Target, a stress-response A/B barrel domain-containing protein: MIRHTVLFKFKPDFPAADRAAWIQGLNRMEGNIPGLLSLTHGPDVLRQDRSFDYAIVADFNAVEDIDVYNFHPLHEPLKKYSFPNSEQIVAVDFTL

Starting design, a 93-residue minibinder: DGEAKRIAQELEKLLREADALGDVPRLLEIAGIAQEKAVANLALYLNADKADEKLRAKHFRNFKRFASVWKQAVKAIWKNDPGNNEALMFFPK

Co-folded model of the target and the binder:
């Protein structure tokens, strides 16, 4: 199993309606993509200087399933919300 | 199937040429084309009749072909321009 972890630092001007649509899109992916075993996401709660704003944690059956996720029609449109509205996006993918 | 294989091979040839020249704009273009074709073939796989195993296998095979071109192009972009923010839009979120 592979755990895919992505942290987002948003731009201050990320429109709230677009952020809500992005979050709804994340919710639509759980249970609907082959090889995606679980998807959890949420805002940071500590709000420290080193903190990012939001995390996605997704578990996959195998590393090859991340390709299916990356190119999946439910995932592809979400990049248009998150990429232009983020100051920084970082990720780590590790074996469980 | 034959057409997708020919297109993927053509993209790989263009990719090797652009990589040898350090032509990052061309590599970004190749990555974009490969991404669009990978998405399209994955959609065909997901929407095909599950009883039609041969058609589904064909679409998944074509998806893998273009995903492989995409991976090669993104790797070449990072090699030639390690700080390229434009390439970040291709990664899974």
């Amino acid at each position: 199993m592979i755990r895919h972890t992505v942290l987002f630092k948003f731009k201050p001007d990320f429109p709230a309606a677009d952020r809500a649509a992005w979050i709804q899109g994340l919710n639509r992916m759980e249970g609907n993509i082959p090889g995606l075993l679980s998807l959890t996401h949420g805002p940071d709660v500590l709000r420290q200087d080193r903190s990012f704003d939001y995390a996605i944690v997704a578990d996959f059956n195998a590393v090859e399933d991340i390709d299916v996720y990356n190119f999946h029609p439910l995932h592809e449109p979400l990049k248009k919300y998150s990429f232009p509205n983020s100051e920084q996006i970082v990720a780590v993918d590790f074996t469980l | 199937d034959g057409e997708a294989k020919r297109i993927a091979q053509e993209l790989e040839k263009l990719l090797r040429e652009a990589d040898a020249l350090g032509d990052v704009p061309r590599l970004l273009e190749i990555a974009g084309i490969a991404q669009e074709k990978a998405v399209a073939n994955l959609a065909l796989y997901l929407n095909a009749d599950k009883a039609d195993e041969k058609l589904r296998a064909k679409h998944f095979r074509n998806f893998k072909r273009f995903a492989s071109v995409w991976k090669q192009a993104v790797k070449a972009i990072w090699k030639n321009d390690p700080g390229n923010n434009e390439a970040l839009m291709f990664f899974p979120k």

The site centres on a helical stretch of the target that includes Val68, Phe71, Glu76 and Phe83. The binder's second and third helices surround target Phe71, while its fourth helix and tail reach toward the target's strands at His4, Phe8 and Ile89.

Every structure and outcome here is computed, and none has been checked by experiment. Each variant adds mutations to the best binder so far, the incumbent, and they carry forward only if it takes over.

Q: Binder Leu42 rests against target Val68, Phe71 and His72, and binder Phe60 against Val68. L42M with F60M: keep or toss?

A: Toss; predicted binding worsens. Met42 retains only target Val68, and Met60 has no lasting contact. Thinner hydrophobic packing is the likely cause, though the pair doesn't separate the blame.

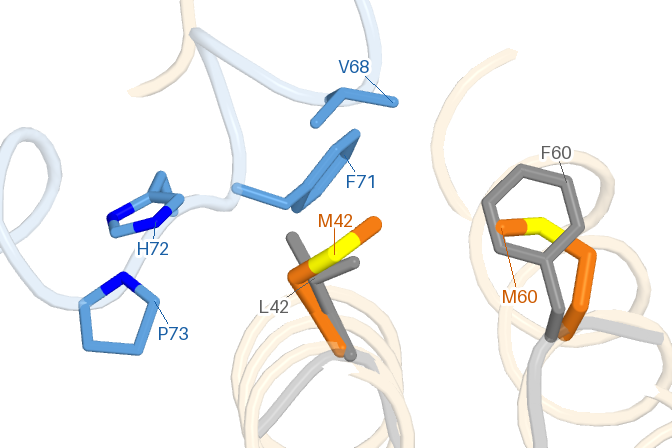
L42M and F60M beside target Val68, Phe71 and His72, with old side chains gray, new ones orange and target residues blue. Throughout, dashed lines are the polar contacts of just the one model drawn; the discussion ignores those that don't recur across predictions.

Q: Does binding get worse or better with L42R, which puts arginine in that second-helix spot against target Val68, Phe71 and His72?

A: Much worse, the prediction says. No reliable bound arrangement emerges, plausibly because a long, charged side chain is costly to bury there.

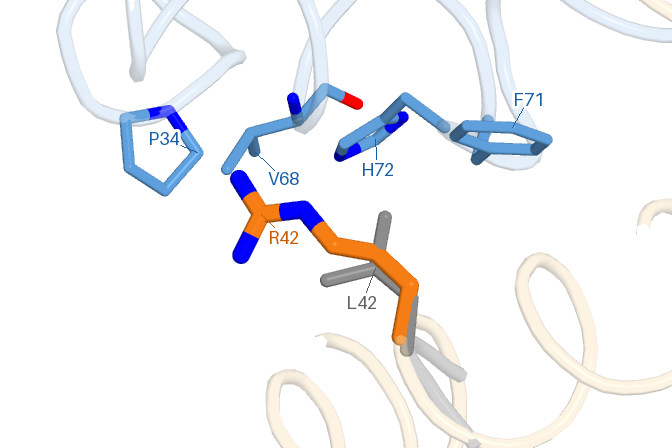
L42R laid onto the incumbent's pose, near target Pro34, Val68, Phe71 and His72.

Q: In the binder's tail, Phe91 grazes target Asn70 and Lys79. Binder Lys93 lies against target Phe8 and Ile89, with backbone hydrogen bonds to His4, Tyr69 and His75. Would F91V and K93Q make a stronger or weaker binder?

A: Stronger, as modelled, and this becomes the incumbent. Gln93 keeps the backbone bonds, sits against target Phe8, His75 and Lys79, and hydrogen-bonds to Trp22 and Ser82. Binder Val91 stays peripheral. A neutral amide may suit this partly polar pocket, but either mutation could contribute.

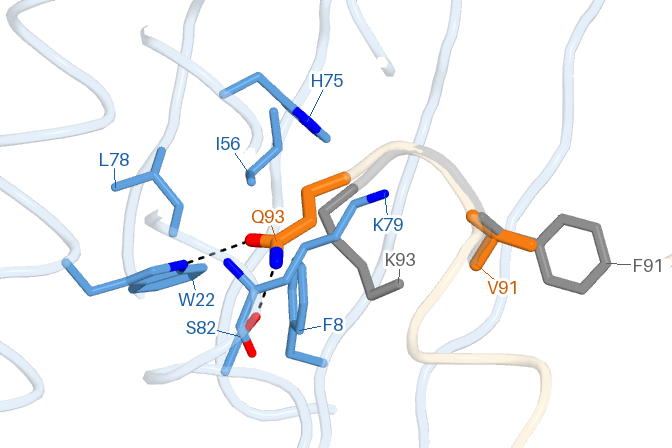
K93Q and F91V with target Phe8, Trp22, His75, Lys79 and Ser82.

Q: What is the expected outcome of L42W, which enlarges the side chain meeting target Val68, Phe71 and His72?

A: Probably sharply diminished binding. Trp42 loses target Phe71, and binder Phe60 comes off Val68, despite new backbone bonds to target Lys79 elsewhere. The indole seems too bulky to fit as leucine does.

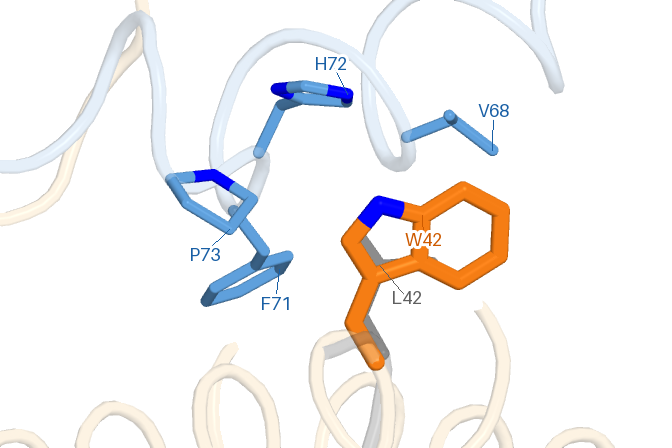
L42W with target Val68, Phe71, His72 and Pro73.

Q: Binder Phe63, in the third helix, touches target Asp67, Val68 and Phe71, while binder Gln93 bonds to target Trp22 and Ser82. Is the F63L and Q93L variant a poorer binder than the incumbent?

A: No, it is predicted to be equivalent, so the incumbent stays. Leu63 keeps only target Phe71. Leu93 loses the side-chain hydrogen bonds but holds the backbone ones and meets target Leu78. New backbone bonds to target Lys79 may help offset the losses.

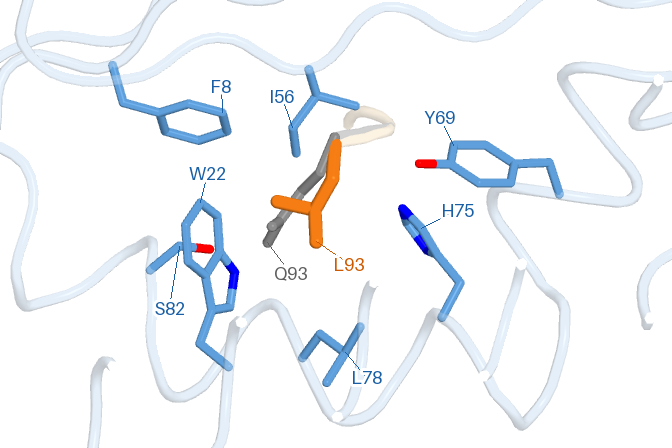
Q93L with target Phe8, Trp22, His75, Leu78 and Ser82.

Q: Binder Glu86, in the fourth helix, only brushes target Phe83. Is E86D a gain, a loss or neutral?

A: Neutral, by prediction. Asp86 is just as marginal, which may explain the indifference, although binder Gln93 drops its bond to target Trp22.

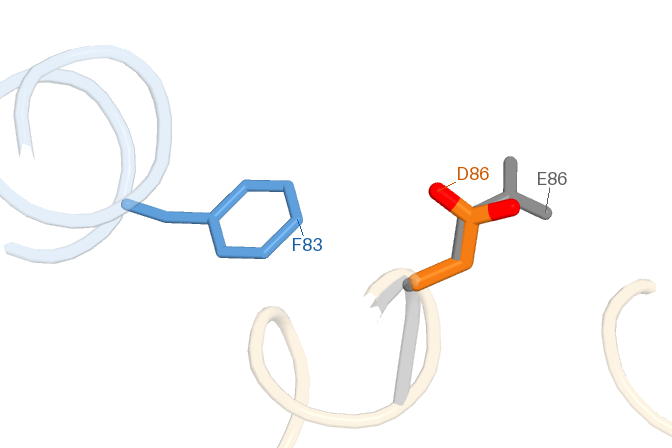
E86D beside target Phe83.

Q: Next door, binder Asn85 also skims target Phe83. N85F: keep or toss?

A: Keep; computed binding improves, giving a new incumbent. Phe85 settles against target Phe83, and binder Met89 gains a backbone bond to target Lys79. An aromatic ring probably covers that hydrophobic surface better than a small amide.

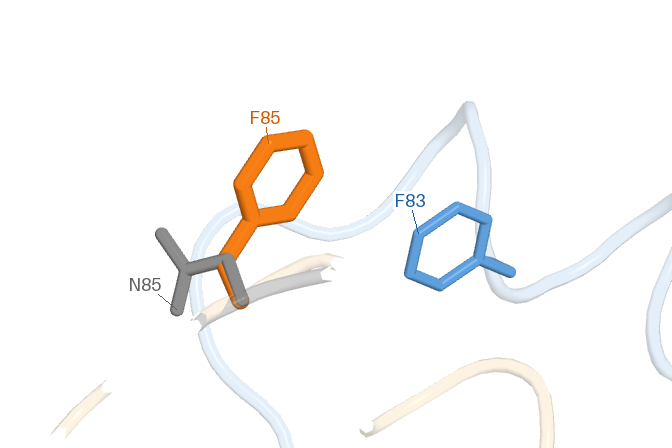
N85F beside target Phe83.

Q: Binder Val69 has no lasting target contact, and Val91 lightly touches target Asn70, His75 and Lys79. Does binding get worse or better with V69I and V91I?

A: Worse, going by the model. Neither isoleucine makes a firm contact, and binder Met89 loses its backbone bond to target Lys79. Extra bulk may nudge the tail, but the contacts explain little.

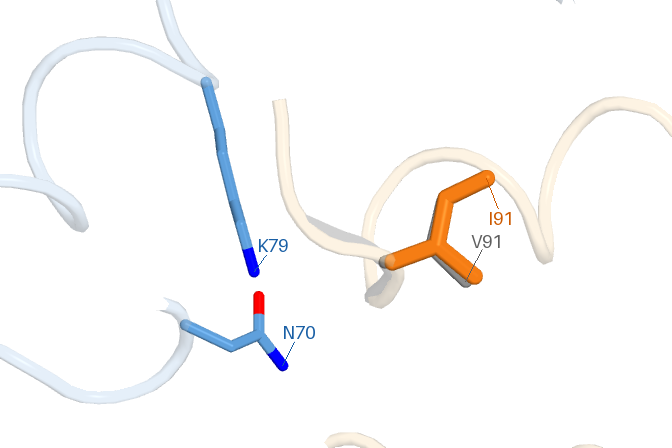
V91I with target Asn70 and Lys79.

Q: If V91T were made at that same lightly engaged position, would the binder be stronger or weaker?

A: Neither; predicted binding is comparable. Thr91 still grazes target Asn70, His75 and Lys79. Threonine resembles valine in shape, and its hydroxyl apparently matters little here.

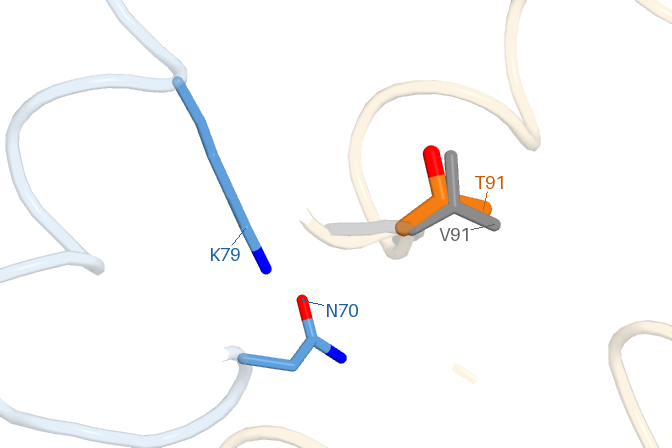
V91T with target Asn70 and Lys79.

Q: Binder Leu42 spans target Val68, Phe71 and His72, and binder Phe85 covers target Phe83. What should we expect from L42V with F85L?

A: Greatly diminished binding is predicted. Val42 reaches only target Phe71, Leu85 hardly meets Phe83, and binder Phe60 loses target Val68. Smaller side chains seem to loosen both patches at once.

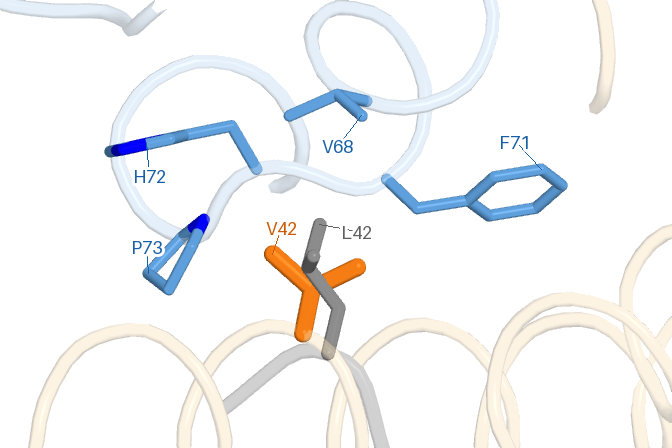
L42V with target Val68, Phe71, His72 and Pro73.

Q: Binder Phe60, in the third helix, leans on target Val68. Is F60V a poorer binder than the incumbent?

A: No, an equivalent one in the model, and the incumbent stays. Val60 lets go of the target, so this contact looks dispensable. That points toward L42M as the trouble in the earlier methionine pair, without proving it.

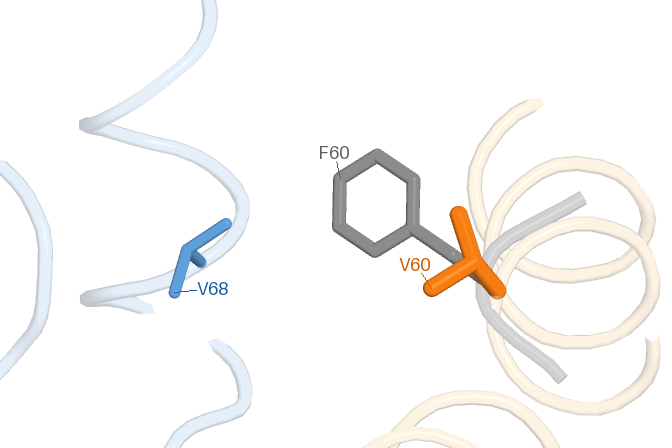
F60V beside target Val68.

Q: Binder Leu42 sits on the target's Phe71 patch, and binder Gln93 occupies the pocket by target Phe8, Trp22 and Ser82. Is L42K with Q93G a gain, a loss or neutral?

A: A large predicted loss, with no trustworthy placement of the binder. Lysine probably shares arginine's difficulty at position 42, while glycine may leave the pocket empty and the tail floppy.

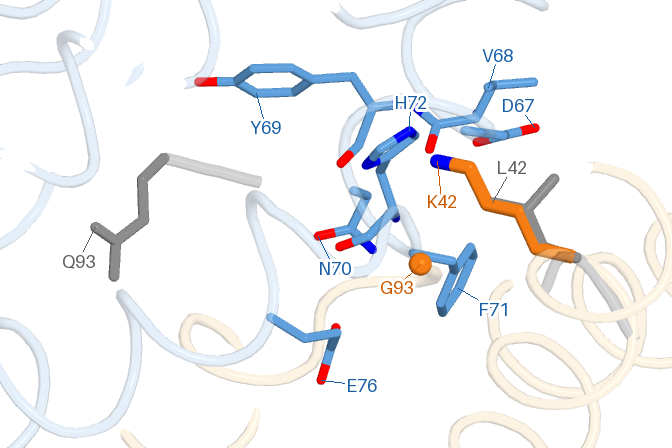
Q93G and L42K laid onto the incumbent's pose, near target Val68, Tyr69, Phe71 and His72.

Q: Binder Val39, in the second helix, contacts target Phe71 and Glu76, and binder Trp70, in the third, also meets Phe71. V39K with W70A: keep or toss?

A: Keep; predicted binding improves, and both mutations join the incumbent. Lys39 preserves valine's contacts and adds a salt bridge to target Glu76, while Ala70 still touches target Phe71. Charge pairing is an appealing explanation, though removing the bulky tryptophan may also help.

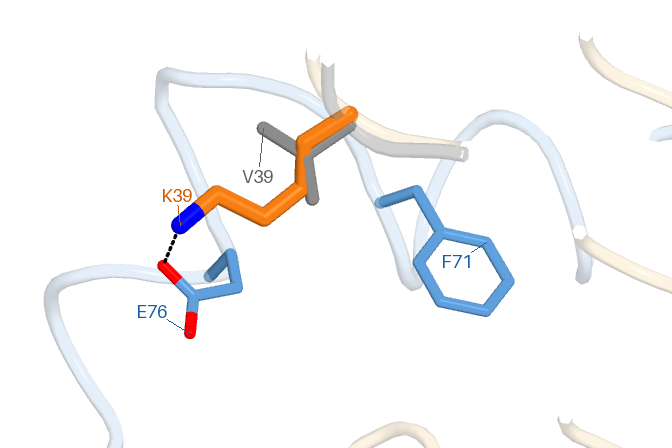
V39K with target Phe71 and Glu76.

Q: Binder Ala38 abuts target Phe71, and Pro92 in the binder's tail nestles among target His4, Ile66, Tyr69 and Asn70. Do A38M and P92S make binding worse or better?

A: Far worse, as computed. Ser92 hydrogen-bonds to target His4 and Asn70 but loses Ile66. Met38 still meets target Phe71, yet binder Lys39 comes off that ring and Leu42 leaves target His72. Crowding in the helix and a more flexible tail could both contribute.

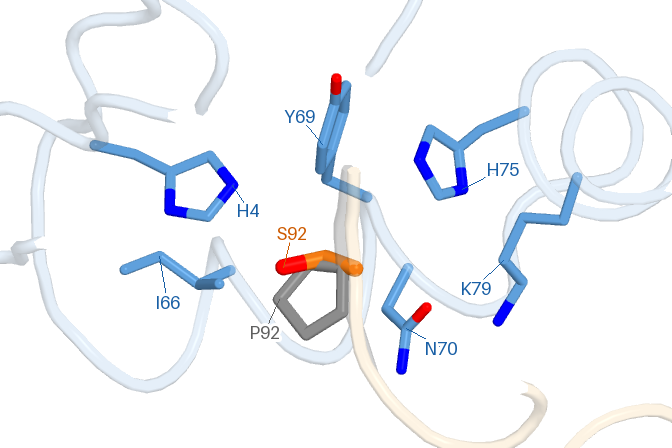
P92S with target His4, Ile66, Tyr69 and Asn70.

Q: Binder Phe63 lies across target Asp67, Val68 and Phe71, and binder Phe85 now reaches target Phe83, Ser86 and Glu87. Would F63D with F85Y be stronger or weaker?

A: Much weaker, by prediction. Asp63 scarcely reaches target Val68 and Phe71, and Tyr85 makes no stable contact. A carboxylate on a hydrophobic patch beside target Asp67 is the natural suspect, though this pair doesn't isolate it.

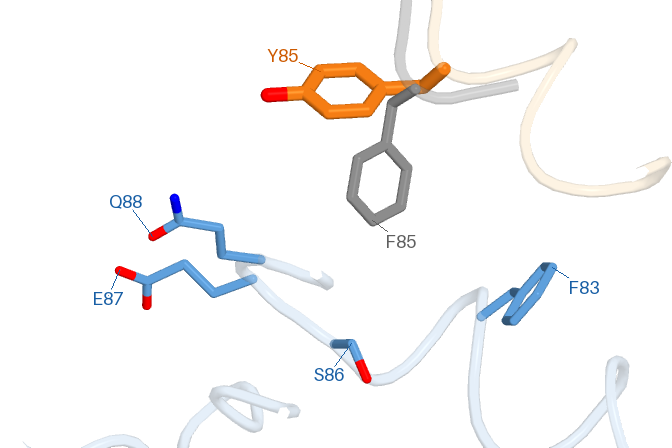
F85Y with target Phe83, Ser86, Glu87 and Gln88.

Q: Binder Phe90, ending the fourth helix, makes a backbone hydrogen bond to target Asn70. What is the expected outcome of F90Q?

A: Probably diminished binding. Gln90 keeps that bond and adds another to target Lys79, so local contacts don't explain it. Farther off, binder Gln35 loses its bond to target Glu76 and binder Leu42 leaves His72, suggesting a shift in how the binder sits.

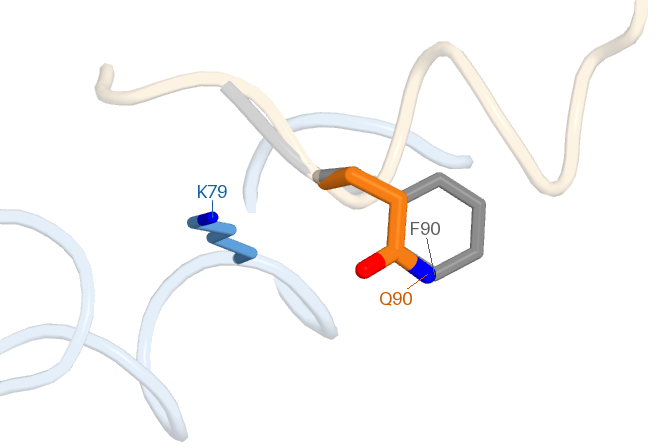
F90Q beside target Lys79.

Q: Binder Ala38 and Ala70 both touch target Phe71. Is A38L with A70T a poorer binder than the incumbent?

A: Yes, it is predicted to be poorer. Leu38 meets the ring, but Thr70 only skims it. Binder Lys39 loses target Phe71, and binder Leu42 loses Val68 and His72. As with methionine, a larger residue at 38 may push its neighbours away.

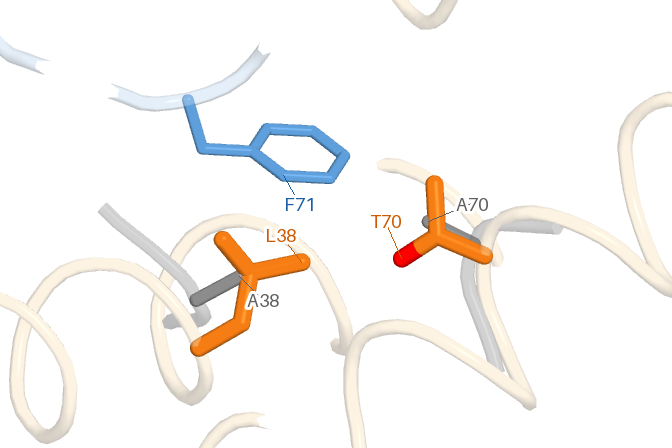
A38L and A70T around target Phe71.

Q: A70V alone enlarges the binder's Ala70 against target Phe71. Gain, loss or neutral?

A: Neutral in the model, so alanine stays. Val70 maintains the contact, suggesting room for a small branched side chain.

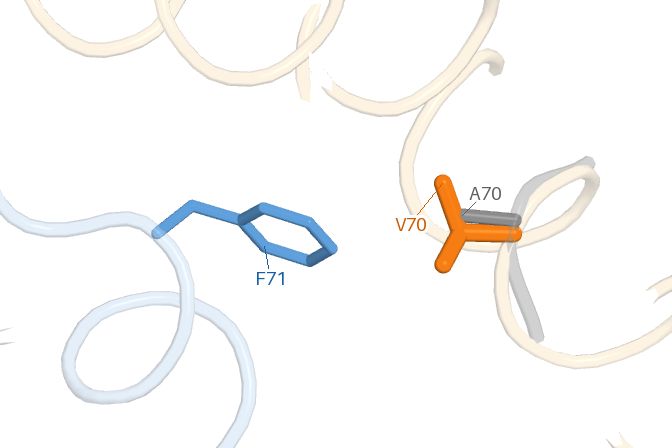
A70V beside target Phe71.

Q: Binder Phe85 contacts target Phe83, Ser86 and Glu87, and binder Leu88 contacts target Phe83 and Ile89. F85Y with L88V: keep or toss?

A: Either; predicted binding is about the same, and the incumbent remains. Tyr85 rests on target Phe83 and hydrogen-bonds to the backbone of Phe83 and Ser86, while Val88 keeps leucine's partners. Tyrosine being tolerated here strengthens the case against F63D.

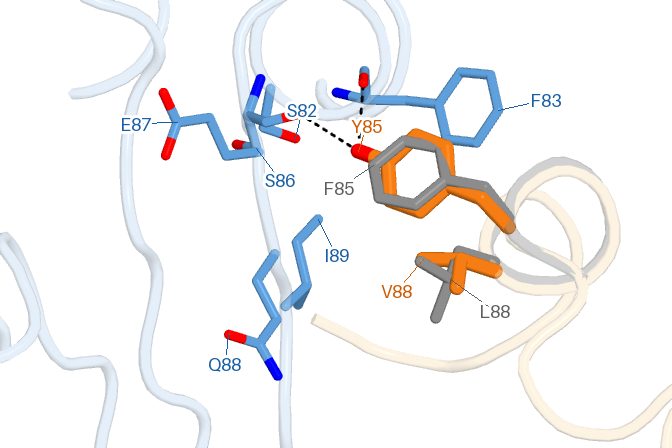
F85Y and L88V with target Phe83, Ser86, Glu87 and Ile89.

The best design overall carries V39K, W70A, N85F, F91V and K93Q, and is predicted to bind far better than the start: DGEAKRIAQELEKLLREADALGDVPRLLEIAGIAQEKAKANLALYLNADKADEKLRAKHFRNFKRFASVAKQAVKAIWKNDPGNFEALMFVPQ

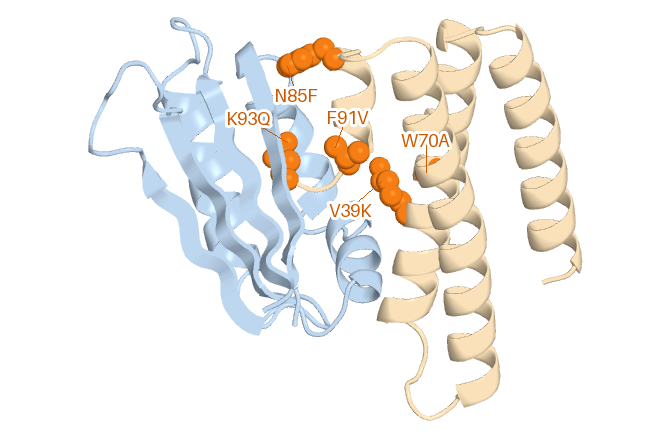
The final complex, with the target pale blue, the binder pale orange and side chains that differ from the start as orange spheres.

The predictions favor a snug hydrophobic collar around target Val68 and Phe71. On the binder, that means leucine at 42, where every variant with a replacement fares worse, and probably alanine at 38 and a hydrophobic residue at 63. Lysine at 39, facing target Glu76, does well alongside alanine or valine at 70.

Toward the binder's end, they favor an aromatic ring at 85 against target Phe83, phenylalanine at 90 and probably proline at 92. Glutamine at 93 suits the target's Phe8 pocket, with leucine apparently tolerated. Binder positions 60 and 86 look more forgiving, and 91 accepts valine or threonine. The changes to avoid are charge or extra bulk at 42 and, less certainly, shrinking 42, enlarging 38 or placing an acid at 63.